The target was a ParB N-terminal domain-containing protein from Sulfolobaceae.

Target sequence: MNALIPHEDIDTSNLIKVAEQFKVTIRIKPIIADKNTFIIIDGHHRFNVLKNLGYKKIPVILIDYYSPEINVNKWYHKIPYNSLSIAVLDKFFSNEGDICIRIYNKEVCESTLYNLLWRLESYEKFLSTRLNLNVQKTPNKDGIEPPDISKEDVIRITEEGKVFPPKTTRHTYKFFIPEISLSIR

Starting binder: MRRRRRRRRRAREEALEIWRELVEKVRKRAPEQKIRPLAFDDDGNLRMYLELGEGRWIELRMFDNP

Computed backbone of the complex, before any changes:
Amino acid sequence: MNALIPHEDIDTSNLIKVAEQFKVTIRIKPIIADKNTFIIIDGHHRFNVLKNLGYKKIPVILIDYYSPEINVNKWYHKIPYNSLSIAVLDKFFSNEGDICIRIYNKEVCESTLYNLLWRLESYEKFLSTRLNLNVQKTPNKDGIEPPDISKEDVIRITEEGKVFPPKTTRHTYKFFIPEISLSIR
Amino acid sequence: MRRRRRRRRRAREEALEIWRELVEKVRKRAPEQKIRPLAFDDDGNLRMYLELGEGRWIELRMFDNP
Repeated sequence: MNALIPHEDIDTSNLIKVAEQFKVTIRIKPIIADKNTFIIIDGHHRFNVLKNLGYKKIPVILIDYYSPEINVNKWYHKIPYNSLSIAVLDKFFSNEGDICIRIYNKEVCESTLYNLLWRLESYEKFLSTRLNLNVQKTPNKDGIEPPDISKEDVIRITEEGKVFPPKTTRHTYKFFIPEISLSIR
Repeated sequence: MRRRRRRRRRAREEALEIWRELVEKVRKRAPEQKIRPLAFDDDGNLRMYLELGEGRWIELRMFDNP
């Protein structure tokens, strides 16, 4: 039996939101996954809602992830300028290694892509929860630019039994995938 | 016995309605992409292919939740 494999973790507040919307409509858009590996490309929260609620069937659109018509893009991280957020920055990064990003006027580094992404997530979680700063992930080039992520990176992280933080990848398609909502029973 | 047959009939009617919606959306937005004829899996759920050309396709399929 083939199982769907996530490549991103879930965000609890968004999971609750998706679950609440689903409980009202009993309609859900299909999960998008790779036909060869069954890696989830889009729909991690929808997948978890159906799984947690015990639905027997999960609607999936299978695509060929290796197609050159599928692009892996990134989200840019917009954080407001704040002296407190700058002051604590070095507490969240080891600064060992050569995978680096720029936050404000400082460079922070890690030895692996996985560690850099999760330490950035931890830093931003601290900003939003403890400093009450609005942190947004946006497709527009505005704010922190994370490292590039390839399809090979996505496949590798799933092979290691790991996941990236929520909203790490942003997939786009040069072909049309119709948006439909299915009744699930 | 009547409930089971009524349930299958509803499922097929719903799948046909969704298939017509998909055909119309594809015809409007991407007429070069074609949807293969309506098909069903062994449980009566919608299963279909959208052709992208050159032997490429995407597939709608129902997965079991273990």

This 66-residue minibinder laid its third strand alongside the target's strand at K57 to I63, pairing backbone to backbone. Its helix rested against a target loop running from F175 to I184. All structures and outcomes here were computed rather than measured, with each mutation's effect inferred from how a predicted interface was rated.

## Trial 1: positions 25 and 63

The first mutations were K to H at position 25 and F to S at position 63. Binder K25 had touched target P178 and hydrogen-bonded to the E179 backbone, while binder F63 lay against target L4, F38, V60 and L62. With this variant adopted, the binder was predicted to bind far more loosely. No reliable pose emerged. Small, polar serine probably suited that hydrophobic patch poorly, though either mutation could have been responsible.

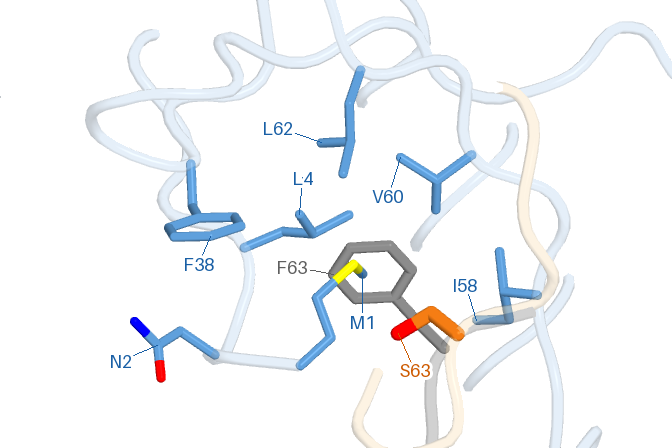
F to S at position 63 near target L4, F38, V60 and L62, with the old side chain gray, the new one orange and target residues blue. Throughout, dashed lines are the polar contacts of just the one model drawn; the text follows the consensus of the predictions, so the two can differ.

## Trial 2: positions 14 and 61

Next came E to Q at position 14, which grazed target S183, and R to A at position 61, which paired with target V60 and touched L62. Predicted binding worsened. Both contacts at 61 survived, and binder Q14 brushed target K57 and I184, so the contacts offered little explanation.

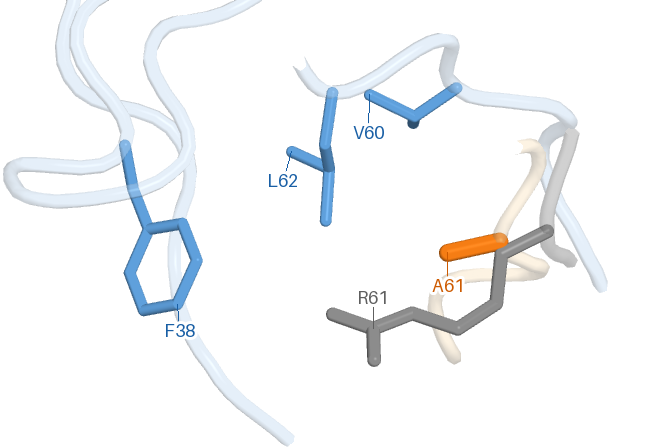
R to A at position 61, with target F38, V60 and L62.

## Trial 3: positions 59 and 60

This trial made E to K at position 59, which paired with target L62, and L to Y at position 60, which touched target P30 and I61. Compared with the running best, the pair produced much looser predicted binding. Binder K59 kept only the backbone bond, and Y60 traded target P30 for P59. The charge reversal or a hydroxyl in hydrophobic surroundings may have been costly.

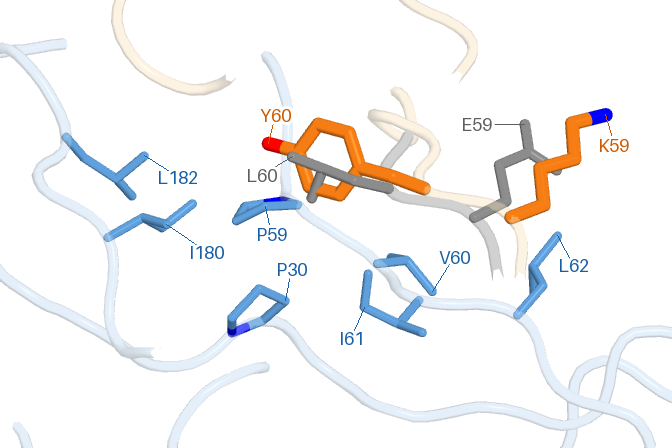
L to Y at position 60 and E to K at position 59, with target P30, P59, I61 and L62.

## Trial 4: positions 25, 29 and 50

The mutations were K to Y at position 25, R to P at position 29 and L to M at position 50. The old residues had met target P178 and E179, touched F176 and grazed P178, respectively. The resulting binder was modelled as binding far more loosely. Its placement was uncertain. Proline lacks the backbone NH that helices use, making it a plausible culprit among the three.

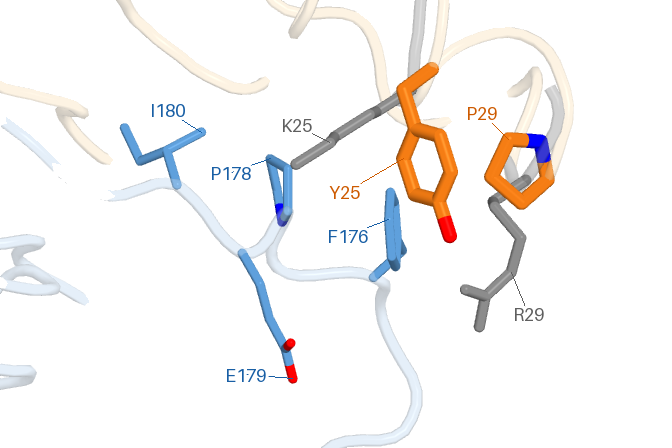
K to Y at position 25 and R to P at position 29, overlaid on the earlier pose near target F176, P178 and E179.

## Trial 5: positions 45, 59 and 63

This variant combined N to Y at position 45, E to Y at position 59 and F to L at position 63. Binder N45 had grazed target K57, E59 had paired with target L62, and F63 had covered the patch around target F38. Computed binding declined. Binder Y45 settled against target K57 and Y59 kept its contacts, but L63 no longer reached target L62, which may have mattered.

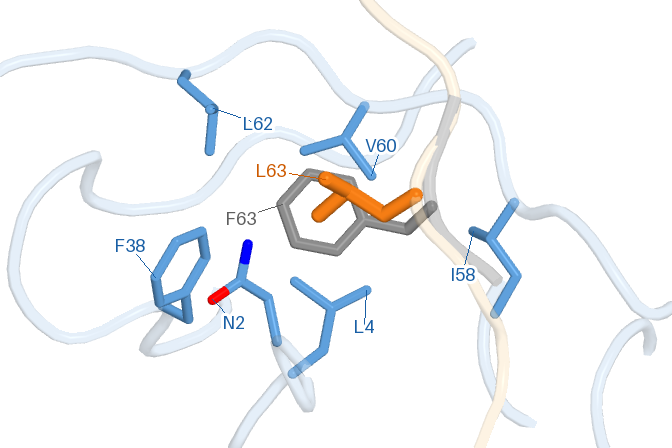
F to L at position 63, with target L4, F38, V60 and L62.

## Trial 6: positions 45, 59 and 65

N to Y at position 45 and E to Y at position 59, beside target K57 and L62, now came with N to S at position 65. Binder N65 had touched target K51, Y55, K56 and I58, hydrogen-bonding to the Y55 and K56 backbones. Against the running best, these gave looser predicted binding. Serine kept both bonds, binder P66 gained target F47 and K51, and Y45 found no stable partner. The cause was unclear.

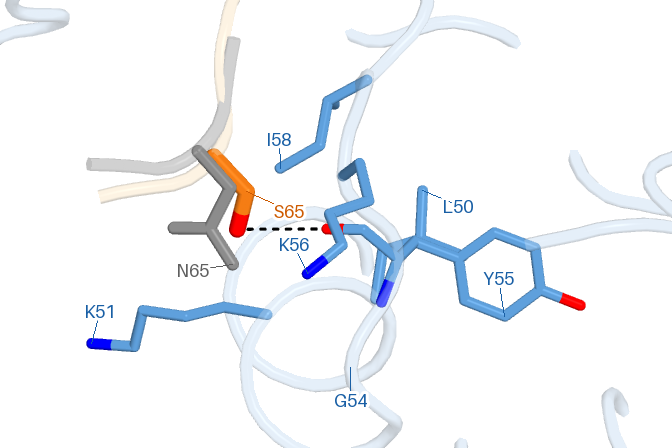
N to S at position 65, with target K51, Y55, K56 and I58.

## Trial 7: positions 59 and 63

E to F at position 59, opposite target L62, joined F to L at position 63, on the F38 patch. With these in place, the binder was predicted to bind more loosely. Binder F59 kept its contacts, while L63 exchanged target L62 for M1. A ring at 59 had now featured in three setbacks, though never alone.

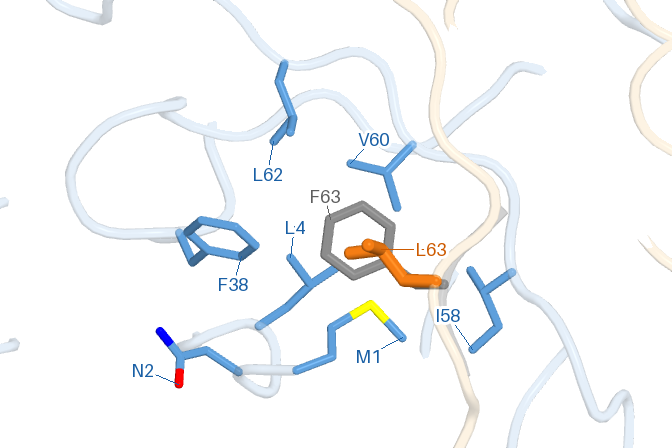
F to L at position 63, with target M1, L4, F38, V60 and L62.

## Trial 8: positions 50, 57 and 62

The mutations were L to E at position 50, W to R at position 57 and M to K at position 62. Binder L50 had skimmed target P178, W57 had no consistent contact, and M62 lay on target K57 and P59. Predicted binding fell sharply. No trustworthy pose was found. Replacing three hydrophobic side chains with charges may have disturbed the binder's fold as well as its interface.

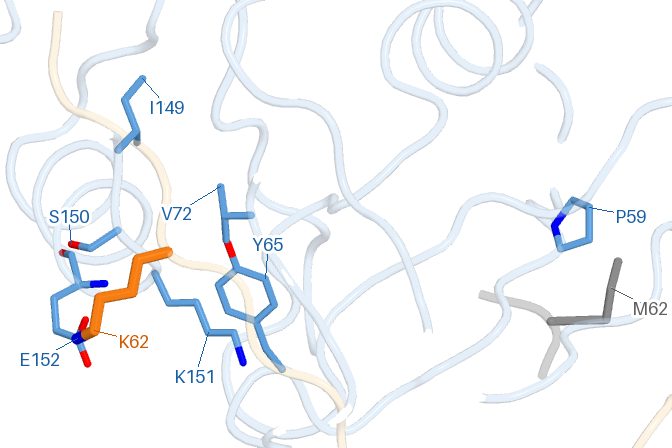
M to K at position 62, overlaid on the earlier pose, with target P59, Y65 and K151.

## Trial 9: positions 17 and 63

E to R at position 17, which had no lasting target contact, accompanied F to L at position 63, on the F38 patch. Relative to the running best, they produced tighter predicted binding, and both were carried forward. Binder R17 hydrogen-bonded to the target S181 backbone, E14 gained a bond to the S183 backbone, and L63 retained target L4, F38 and V60. Arginine's reach toward backbone carbonyls probably helped anchor the helix, although its effect was not isolated.

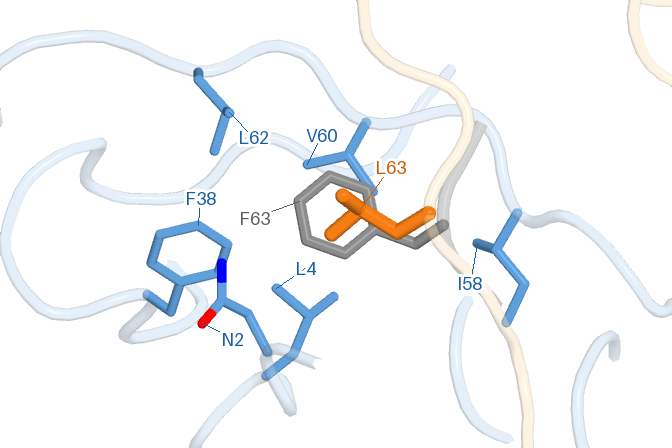
F to L at position 63, with target L4, F38, V60 and L62.

## Trial 10: positions 14, 29 and 58

This trial made E to D at position 14, R to Y at position 29 and I to L at position 58. Binder E14 had hydrogen-bonded to target S183, R29 had touched target F176, and I58 had met target I61, I63 and F175. The variant was predicted to bind about as before and was not kept. Shorter D14 lost its bonds, Y29 stayed on target F176, and L58 added target I177, so losses and gains may have cancelled.

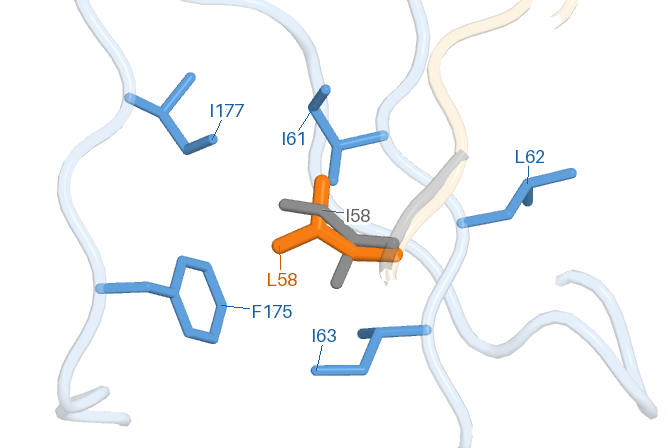
I to L at position 58, with target I61, I63, F175 and I177.

## Trial 11: positions 56, 58 and 65

Next were R to K at position 56, I to V at position 58 and N to E at position 65. Binder R56 had formed a salt bridge with target E69, I58 had reached target F175, and N65 had bonded to the target Y55 backbone. Modelled binding worsened. All three interactions disappeared, and each loss had a plausible cause: lysine and valine have less reach, and glutamate cannot donate asparagine's hydrogen bond.

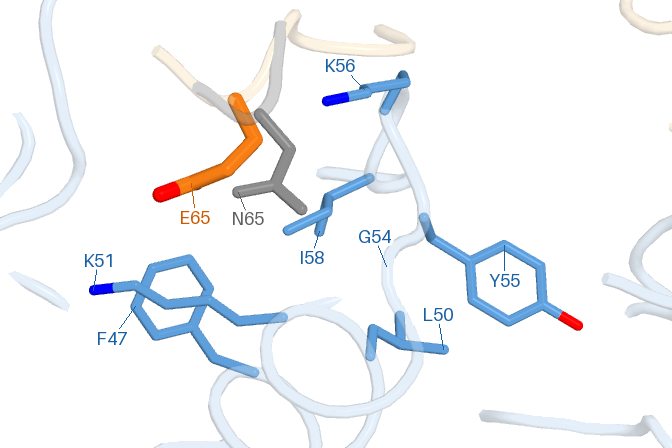
N to E at position 65, with target K51, Y55, K56 and I58.

## Trial 12: positions 45 and 65

N to Y at position 45, then without a stable contact, came with N to S at position 65, bonded to target Y55 and K56. Compared with the running best, the pair gave tighter predicted binding and was carried forward. Binder Y45 lay against target K57, S65 preserved both bonds, and P66 gained target F47 and K51. The smaller serine may have let the tail settle closer. Trial 6 had included both mutations, but with Y59 and an earlier background, so context apparently mattered.

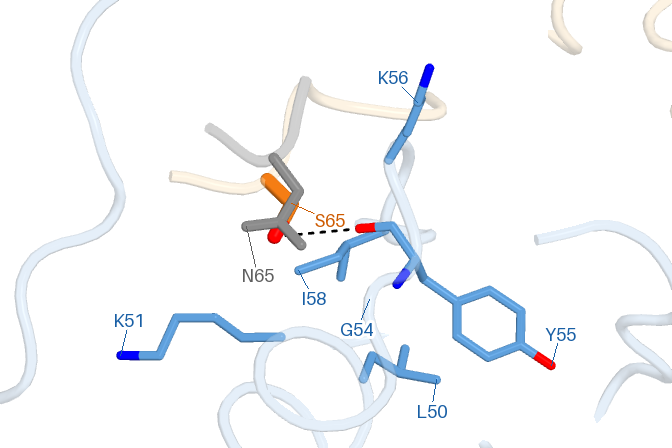
N to S at position 65, with target K51, Y55, K56 and I58.

## Trial 13: positions 21 and 63

The mutations were E to D at position 21 and L to F at position 63. Binder E21 had touched target I180 and hydrogen-bonded to both the backbone and side chain of S181, while L63 rested on target F38 and V60. This binder was expected to bind far more loosely. Binder F63 regained target L4 and L62, but D21 kept only the backbone bond. Aspartate may have been too short, although the restored ring could also have contributed.

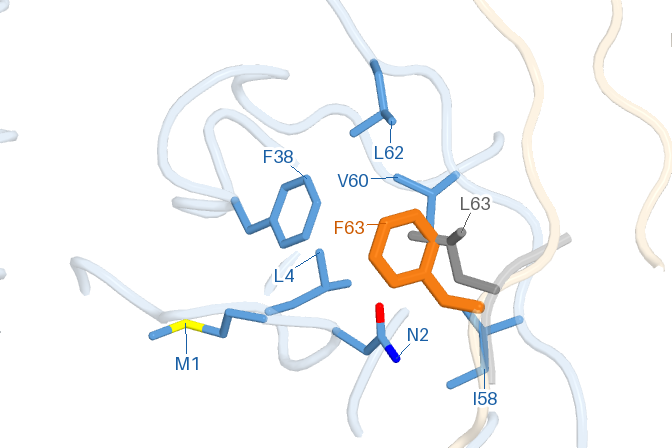
L to F at position 63, with target L4, F38, V60 and L62.

## Trial 14: positions 29, 33 and 60

R to S at position 29 and Q to E at position 33, both on target F176, joined L to I at position 60, which touched target P30, P59, V60 and I61. Predicted binding dropped steeply. Binder S29 stayed in contact, but E33 lost glutamine's bond to the target F176 backbone, and I60 reached only target I61. Losing a hydrogen-bond donor and branching closer to the backbone probably loosened both areas.

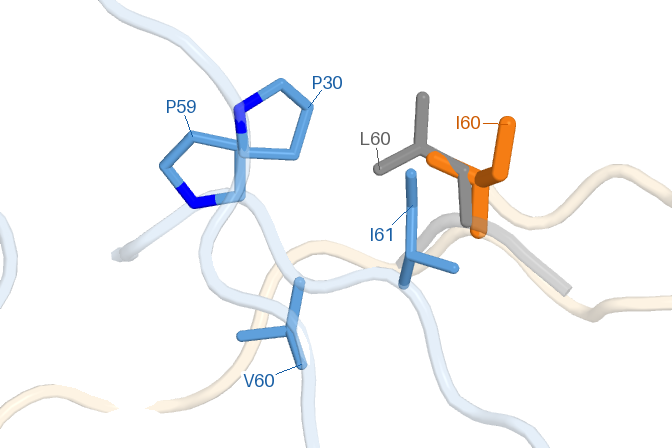
L to I at position 60, with target P30, P59, V60 and I61.

## Trial 15: positions 61, 63 and 65

This variant carried R to Y at position 61, L to V at position 63 and S to A at position 65. The old residues had paired with target V60, touched F38 and V60, and bonded to Y55 and K56, respectively. Against the running best, it produced much looser computed binding. Binder Y61 added target M1, but V63 fell short of target F38 and A65 lost the Y55 bond. Valine's size and alanine's missing hydroxyl were likely contributors.

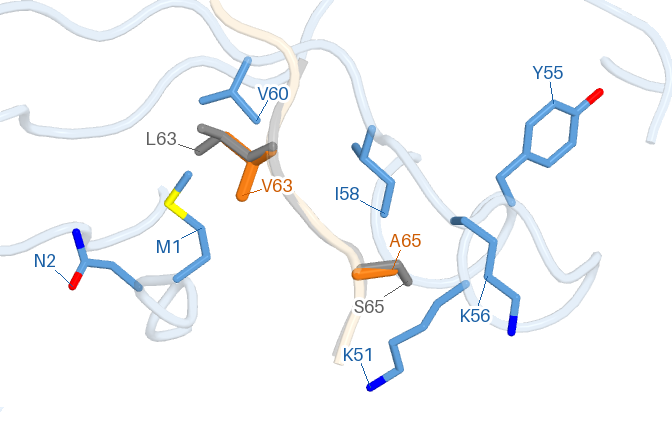
L to V at position 63 and S to A at position 65, with target Y55, K56, I58 and V60.

## Trial 16: positions 54 and 66

E to S at position 54, which had no regular target contact, accompanied P to N at position 66, which rested on target F47 and K51. Once mutated, the binder was predicted to bind far more loosely. Binder S54 gained a hydrogen bond to target E69, but N66 merely brushed target A3. Proline's rigid, nonpolar ring had probably held the tail against the target helix.

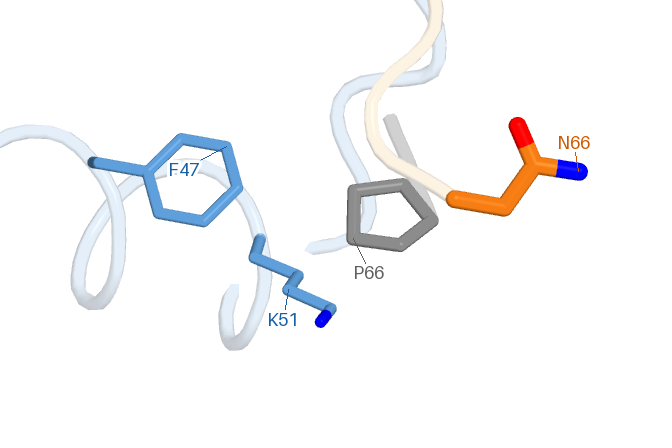
P to N at position 66, with target F47 and K51.

## Trial 17: positions 22, 49 and 60

The mutations were L to T at position 22, Y to A at position 49 and L to F at position 60. Binder L22 had touched target P178 and I180, Y49 had no firm contact, and L60 sat among target P30, P59, V60 and I61. Predicted binding improved, and all three were carried forward. Binder F60 reached target I180 while keeping P30, P59 and I61, and binder D43 gained a salt bridge with target K57. T22 only skimmed its former partners, and A49 stayed clear. The ring may have filled space freed by threonine, without the hydroxyl tried in trial 3, but no mutation was tested alone.

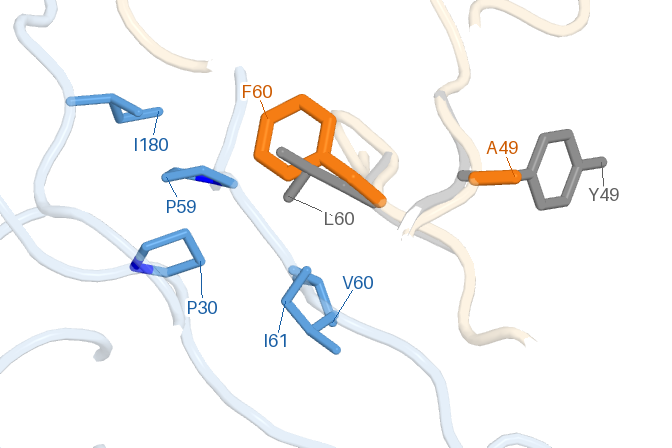
L to F at position 60 and Y to A at position 49, with target P30, P59, I61 and I180.

## Trial 18: positions 43 and 59

D to E at position 43, salt-bridged to target K57, came with E to Y at position 59, paired with target L62. Compared with the running best, they gave roughly equivalent predicted binding and were not kept. The salt bridge and backbone pairing both survived, suggesting that a ring at 59 was not always harmful.

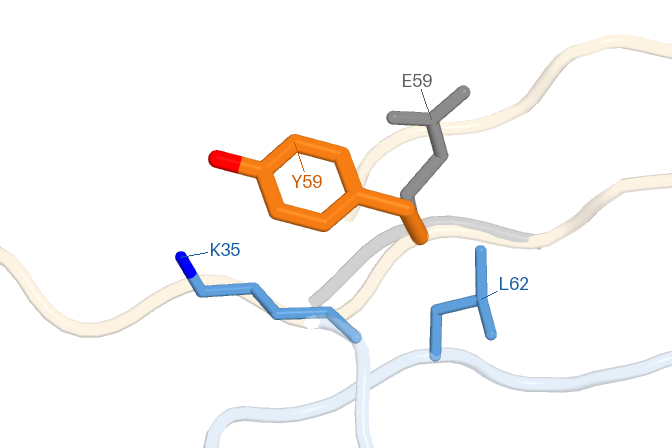
E to Y at position 59, with target K35 and L62.

## The best design and what the target wants

The design from trial 17 was best overall, with a confidently modelled interface and far better predicted binding than the start. It carried R17, T22, Y45, A49, F60, L63 and S65.

Final binder: MRRRRRRRRRAREEALRIWRETVEKVRKRAPEQKIRPLAFDDDGYLRMALELGEGRWIEFRMLDSP

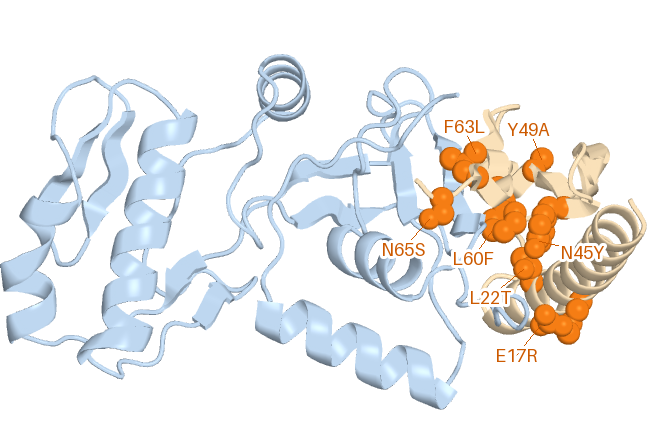
The final complex, with the target pale blue, the binder pale orange and mutated side chains as orange spheres.

The predictions favored a binder strand paired with target I58, V60 and L62 and lined with hydrophobic side chains: isoleucine or leucine at 58, phenylalanine at 60, methionine at 62 and leucine at 63. At the tail, they favored a small hydrogen-bond donor at 65 and proline at 66. Target K57 suited an acid at binder position 43 and tyrosine at 45, while target E69 suited arginine at 56.

Along the target's F175 to I184 loop, they favored long polar side chains able to reach the backbone: binder E14, R17, E21, K25 and Q33.

They disfavored variants that shrank 63 to valine or serine, put isoleucine or tyrosine at 60, removed the donor at 33 or 65, placed proline in the helix, or replaced hydrophobic strand residues with charges. Since every trial combined mutations, these single-position preferences remain inferences.